Interviewer: The target is a (2Fe-2S)-binding protein from Chitinophagia: MTGIPMQWIKVAENSDALLFNAEQIAVVTVAGQSYCIGRYKEQLFGFAYRCPHAAVPLSDGYIDTHGNVVCPLHFYKFSIVSGRNVSGEGYFLKTWPVECRPDGIYLGLLFTPGPGEDPACG

The starting design is an 87-residue minibinder: SSPMNANMLFYYFMSVILKESDIELTNELVEEIQDAFYADPEVFEKLDGLRADEAVEVMHDFFKDNGFFSEEDLEEIREVLYEAANQ

Where do they meet?

Designer: On target loops, around Met1 to Met6, Val81 to Arg84, Gly90 to Pro97 and Leu110 to Gly114. The binder's helix 1 reaches the target's Pro5, Thr95 and Leu110, helix 2 its Phe92 to Thr95 and Phe111, and helix 3 its Arg84. All structures and binding changes here are computed predictions, unconfirmed by measurement. Each mutant is built on and compared with the template, the best design so far.

Interviewer: What comes of isoleucine in place of Met14 and leucine in place of Phe44?

Designer: The predicted effect is negative. Met14 in helix 1 rests against the target's Leu110, and Phe44 in helix 3 against its Arg84. Both stay hydrophobic, so shape may matter, but the mutant cannot be placed reliably.

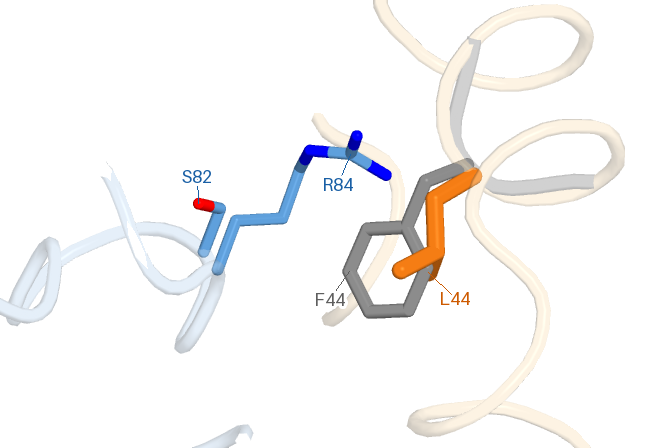
Leucine in place of Phe44, overlaid on the template's pose near target Ser82 and Arg84, with the old side chain gray, the new orange and the target blue. The close-ups each come from a single predicted structure, whose polar contacts are dashed; the text goes by what most predictions agree on, which may be fewer bonds.

Interviewer: Alanine in place of Val16, with glycine in place of Ala39?

Designer: Positive in the prediction, so this becomes the template. Position 16 in helix 1 has no lasting contact either way, while Gly39 in helix 2 now grazes the target's Tyr91. The benefit may be indirect, since binder Tyr12 and Leu18 gain packing against target Ile4 and Leu110.

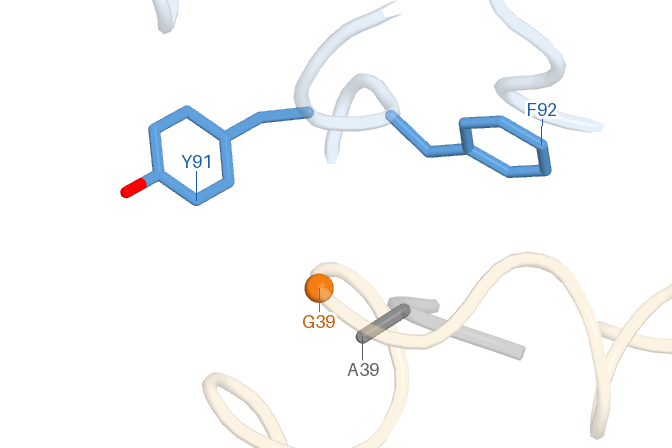
Glycine in place of Ala39, near target Tyr91 and Phe92.

Interviewer: Phenylalanine in place of Leu25?

Designer: The predicted effect is positive, and it is kept. This loop position goes from no stable contact to brushing the target's Thr112. The binder shifts, losing some packing against target Ile4 and Pro5, while its Asn27 gains a hydrogen bond to the Thr112 backbone. The larger ring may help through that repositioning.

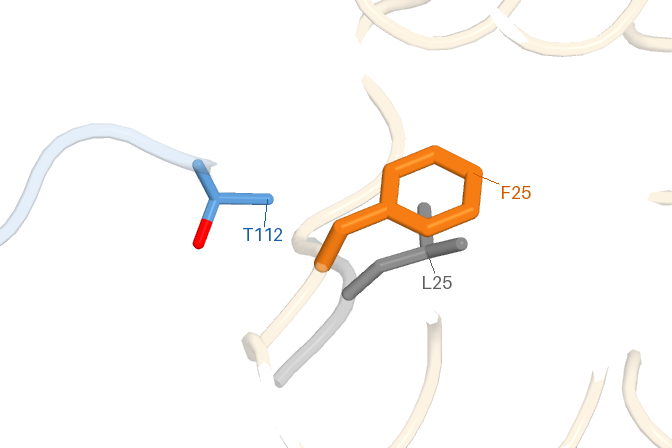
Phenylalanine in place of Leu25, near target Thr112.

Interviewer: Phenylalanine in place of Lys19, plus isoleucine in place of Glu31?

Designer: That is predicted to be negative. Position 19 in helix 1 trades target Met6 for Pro5. Position 31 in helix 2, previously skimming target Lys94, meets Phe111 and Gly122. The binder shifts and its Asn27 loses the new bond, which may outweigh the added packing.

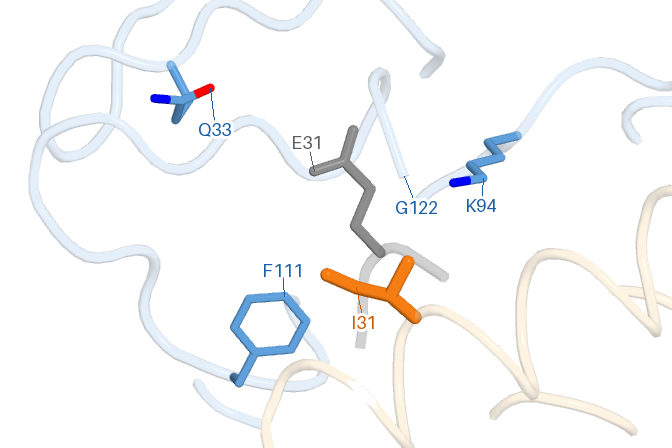
Isoleucine in place of Glu31, near target Lys94, Phe111 and Gly122.

Interviewer: Leucine in place of Ser15 and lysine in place of Glu45?

Designer: A large negative effect is predicted. Leucine adds helix 1 packing against the target's Pro5, Met6 and Leu110, but helix 3 loses Glu45's salt bridge to target Arg84. Putting a positive charge near that arginine is a plausible cause, though it isn't isolated.

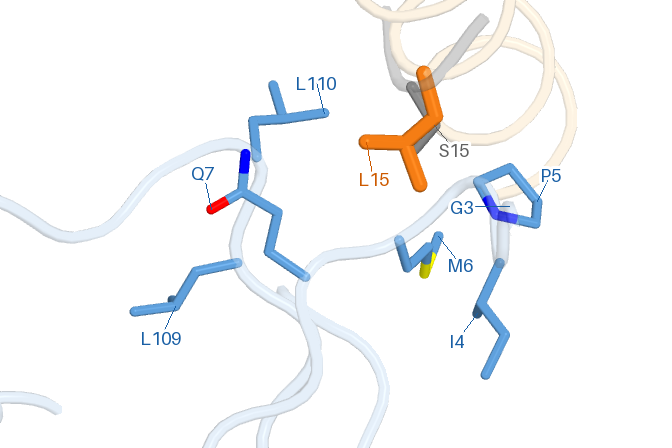
Leucine in place of Ser15, near target Pro5, Met6 and Leu110.

Interviewer: How about methionine in place of Asn27 and leucine in place of Glu31?

Designer: The prediction is strongly negative. In helix 2, Asn27's hydrogen bonds to target Thr112 give way to methionine lying against target Phe111 and Pro113, and Leu31 finds no steady partner. Hydrophobic contact seems a poor exchange for those bonds.

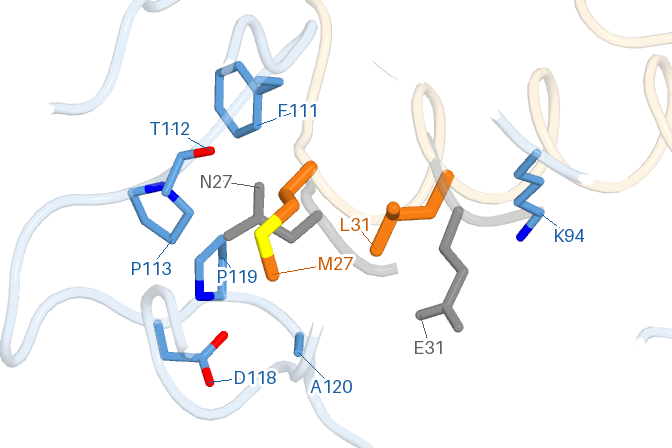
Methionine in place of Asn27 and leucine in place of Glu31, near target Lys94, Phe111, Thr112 and Pro113.

Interviewer: Asparagine in place of both Tyr12 and Asp48?

Designer: Strongly negative, with no dependable model of the complex. Asp48, in a loop, forms a salt bridge with target Arg84 that neutral asparagine cannot. Tyr12 has no stable target contact, though replacing it might unsettle helix 1.

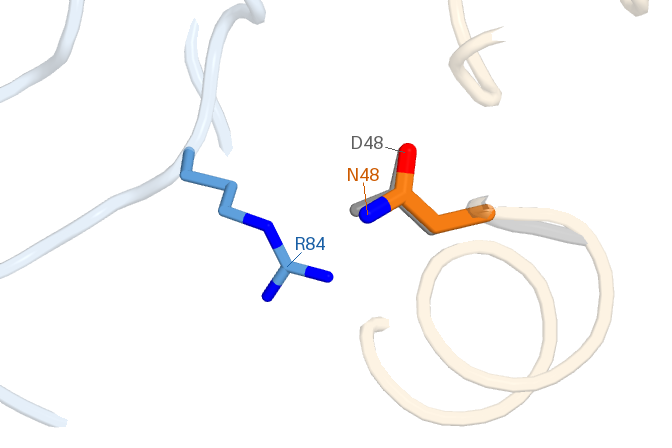
Asparagine in place of Asp48, overlaid on the template's pose near target Arg84.

Interviewer: Leucine in place of Tyr38?

Designer: On its own, this has a large negative predicted effect. Tyr38 in helix 2 lies along the target's Phe92, Leu93 and Lys94 and hydrogen-bonds to its Thr95. The mutant's placement is uncertain, but losing both ring and hydroxyl is a likely explanation.

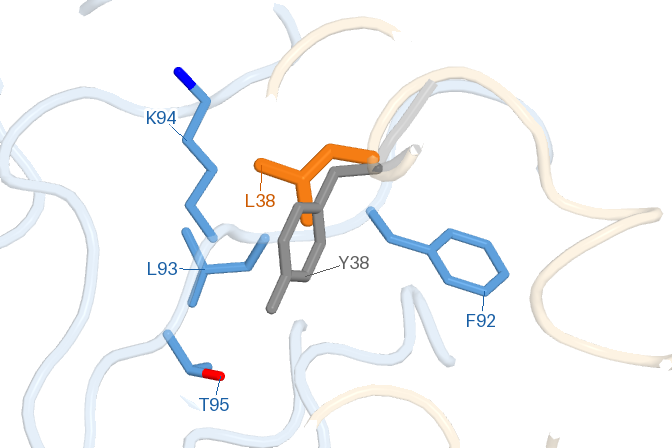
Leucine in place of Tyr38, overlaid on the template's pose near target Phe92 to Thr95.

Interviewer: Aspartate in place of Asn27, with histidine in place of Phe44?

Designer: The computed effect is sharply negative, and no reliable pose emerges. Aspartate's side chain cannot donate a hydrogen bond to the target's Thr112 backbone, and histidine offers target Arg84 and Phe92 a smaller, more polar ring. Either could be responsible.

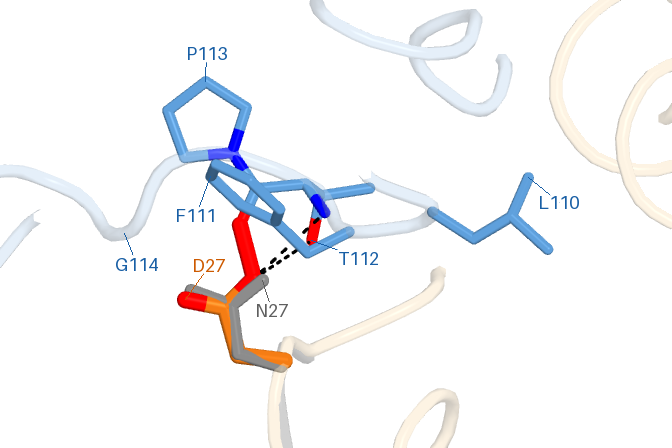
Aspartate in place of Asn27, near target Phe111, Thr112 and Pro113.

Interviewer: Glycine in place of Leu18 and asparagine in place of Asp35?

Designer: This pair is predicted to be strongly negative. Helix 1 loses Leu18's packing against target Leu110, and glycine, which tends to loosen helices, only skims the target's N-terminus. In helix 2, the salt bridge to target Lys94 becomes a hydrogen bond. Binder Asn7 also loses its bond to target Ser82.

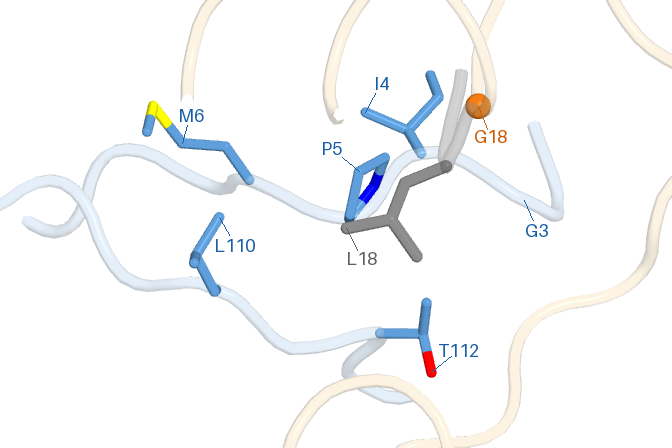
Glycine in place of Leu18, near target Gly3, Ile4 and Leu110.

Interviewer: Tyrosine in place of Phe44, and glutamine in place of Glu45?

Designer: Conservative as they look, their predicted effect is very negative. One adds a hydroxyl to the ring facing target Arg84 and Phe92, and the other removes a charge paired with that arginine. Without a trustworthy pose, the new contacts are unknown.

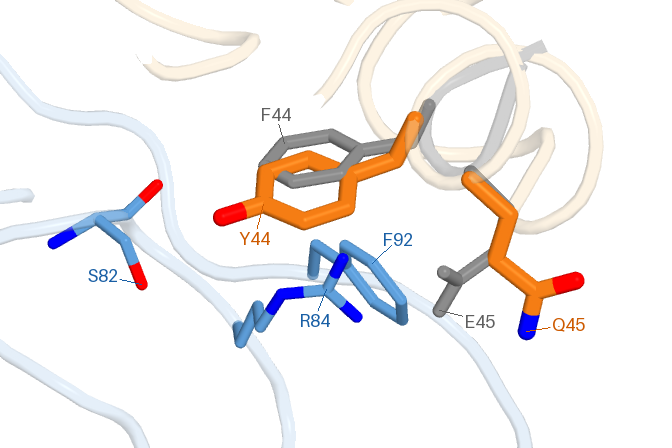
Tyrosine in place of Phe44 and glutamine in place of Glu45, overlaid on the template's pose near target Arg84 and Phe92.

Interviewer: Valine in place of Ala16, with aspartate in place of Gly39?

Designer: The prediction is negative. Position 16 still makes no lasting contact, and position 39 loses its light touch on target Tyr91. The contacts explain little here.

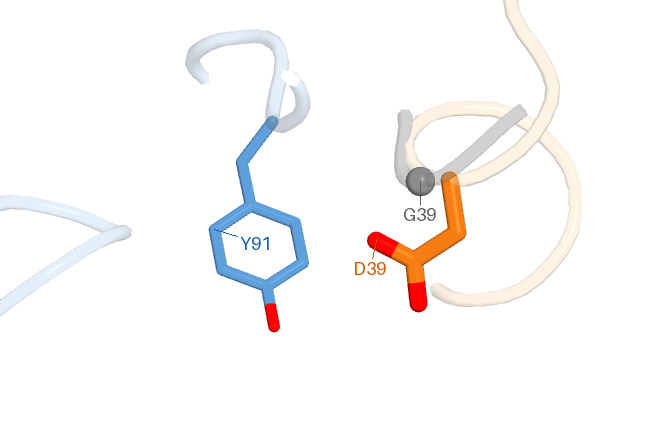
Aspartate in place of Gly39, near target Tyr91.

Interviewer: Histidine in place of Thr26 and tryptophan in place of Glu45?

Designer: A strongly negative prediction, with the pose unresolved. Thr26, in a loop, only grazes target Thr112, so losing Glu45's salt bridge to target Arg84 seems the likelier cause.

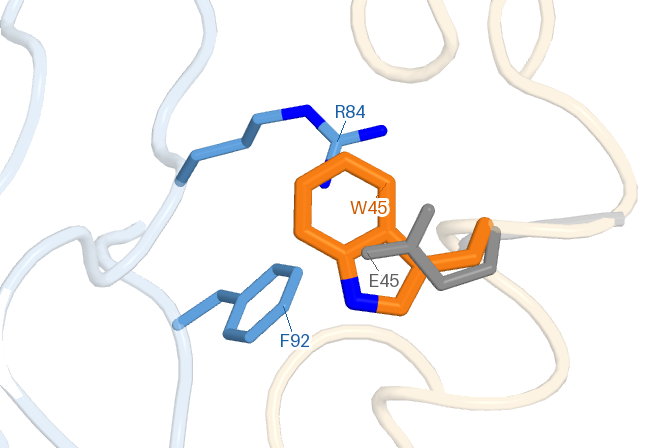
Tryptophan in place of Glu45, overlaid on the template's pose near target Arg84 and Phe92.

Interviewer: What about aspartate in place of Asn7 and glycine in place of Ser15?

Designer: The predicted effect is heavily negative, and the placement doubtful. Asn7 in helix 1 hydrogen-bonds to the target's Thr95 and the backbone of its Val81 and Ser82. Aspartate would probably suit backbone carbonyls poorly, and glycine may weaken the helix.

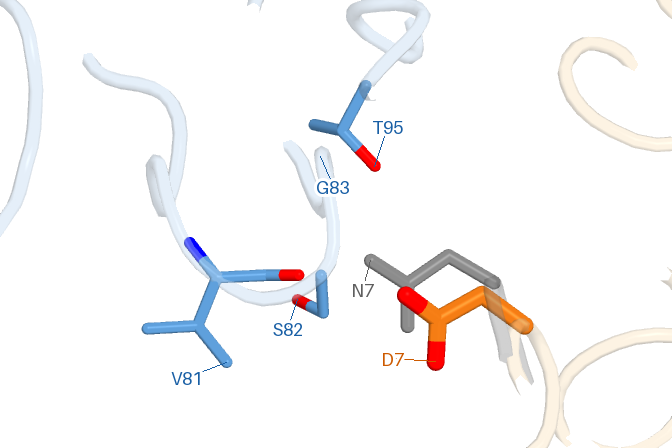
Aspartate in place of Asn7, near target Val81, Ser82 and Thr95.

Interviewer: Tryptophan in place of Tyr38, plus phenylalanine in place of Asp48?

Designer: Strongly negative, by prediction. Tryptophan still lies against target Leu93 and Lys94, but loses tyrosine's contacts with Phe92 and its hydrogen bond to Thr95. Phe48 hardly reaches target Arg84, so a salt bridge goes too.

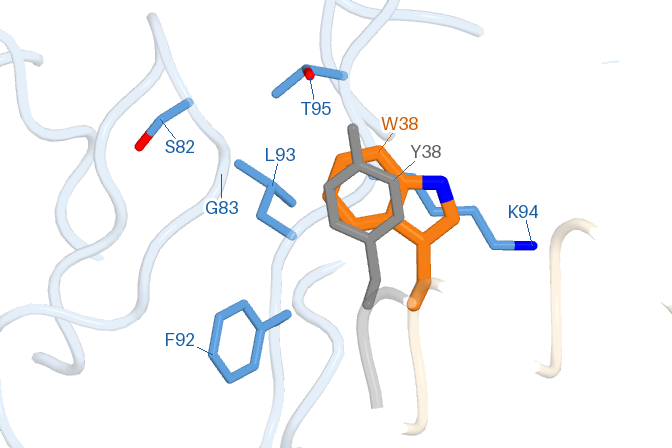
Tryptophan in place of Tyr38, near target Phe92 to Thr95.

Interviewer: Valine in place of Tyr38?

Designer: The predicted effect is large and negative, without a convincing pose. Short, branched valine presumably cannot span the target's Phe92 to Lys94, and like leucine it has no hydroxyl for target Thr95.

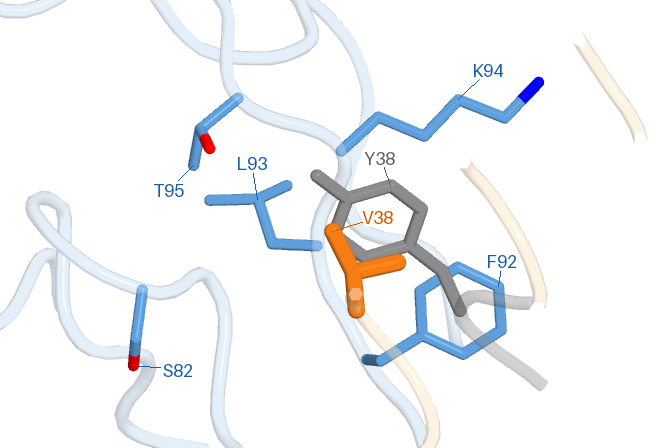
Valine in place of Tyr38, near target Phe92 to Thr95.

Interviewer: Phenylalanine in place of Asn5 and asparagine in place of Tyr11?

Designer: The prediction is positive, making this the template. In a binder loop, Phe5 settles against target Val81 and Ser82, which Asn5 only brushes. In helix 1, Asn11 gives up tyrosine's packing with target Pro97 and Leu110, but meets Met6 and hydrogen-bonds to the Thr95 backbone. Either substitution may supply the gain.

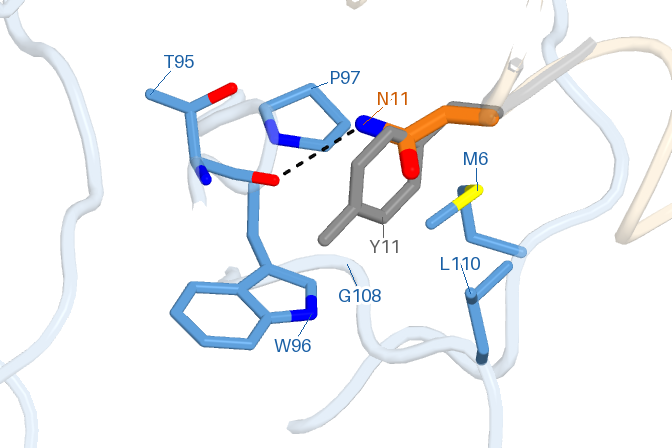
Asparagine in place of Tyr11, near target Met6, Thr95, Pro97 and Leu110.

Interviewer: Alanine in place of Ser15, with glutamate in place of Asp35?

Designer: A positive effect is predicted, and both are kept. Alanine retains serine's contacts with target Pro5 and Met6 and may steady helix 1. The longer glutamate keeps the salt bridge to target Lys94 and also lies against it, while binder Gln34 loses that packing. Their contributions can't be separated.

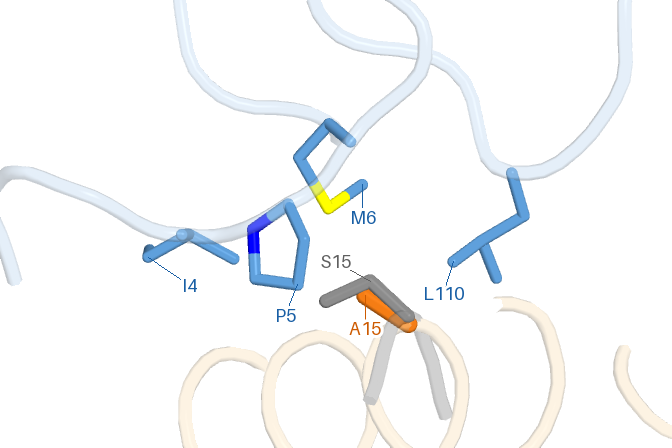
Alanine in place of Ser15, near target Pro5 and Met6.

Interviewer: Which design is best overall?

Designer: That one, which is predicted to be far better than the start and has a confidently modelled interface. It carries Phe5, Asn11, Ala15, Ala16, Phe25, Glu35 and Gly39: SSPMFANMLFNYFMAAILKESDIEFTNELVEEIQEAFYGDPEVFEKLDGLRADEAVEVMHDFFKDNGFFSEEDLEEIREVLYEAANQ

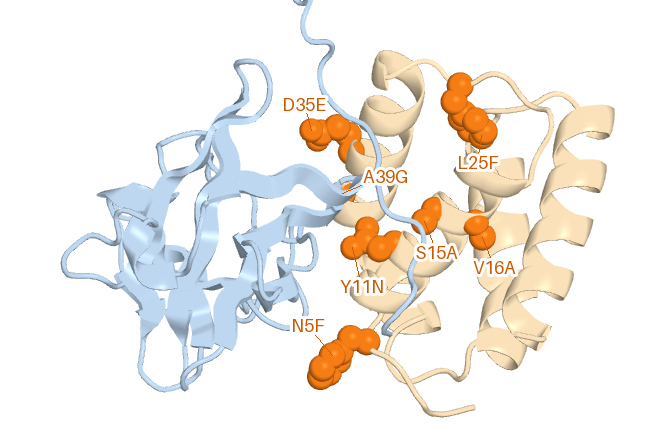
The final complex, with the target pale blue, the binder pale orange and side chains that differ from the start as orange spheres.

Interviewer: So what does this target want from a binder?

Designer: The predictions most clearly favor tyrosine at binder position 38, against the target's Phe92 to Lys94. Phenylalanine at 25 is also supported by a single substitution.

The rest is inferred from paired substitutions. The predictions favor asparagines at 7, 11 and 27 to bond with the target's loop backbone, acids at 45 and 48 for its Arg84, and an acid at 35 for its Lys94. For packing, they favor phenylalanine at 5 and 44, Met14 and Leu18 against target Leu110, and small residues at 15, 16 and 39.

They argue against aliphatic replacements for Tyr38, neutralizing or reversing those acids, putting glycine in helix 1, and trading Asn27's hydrogen bonds for hydrophobic bulk.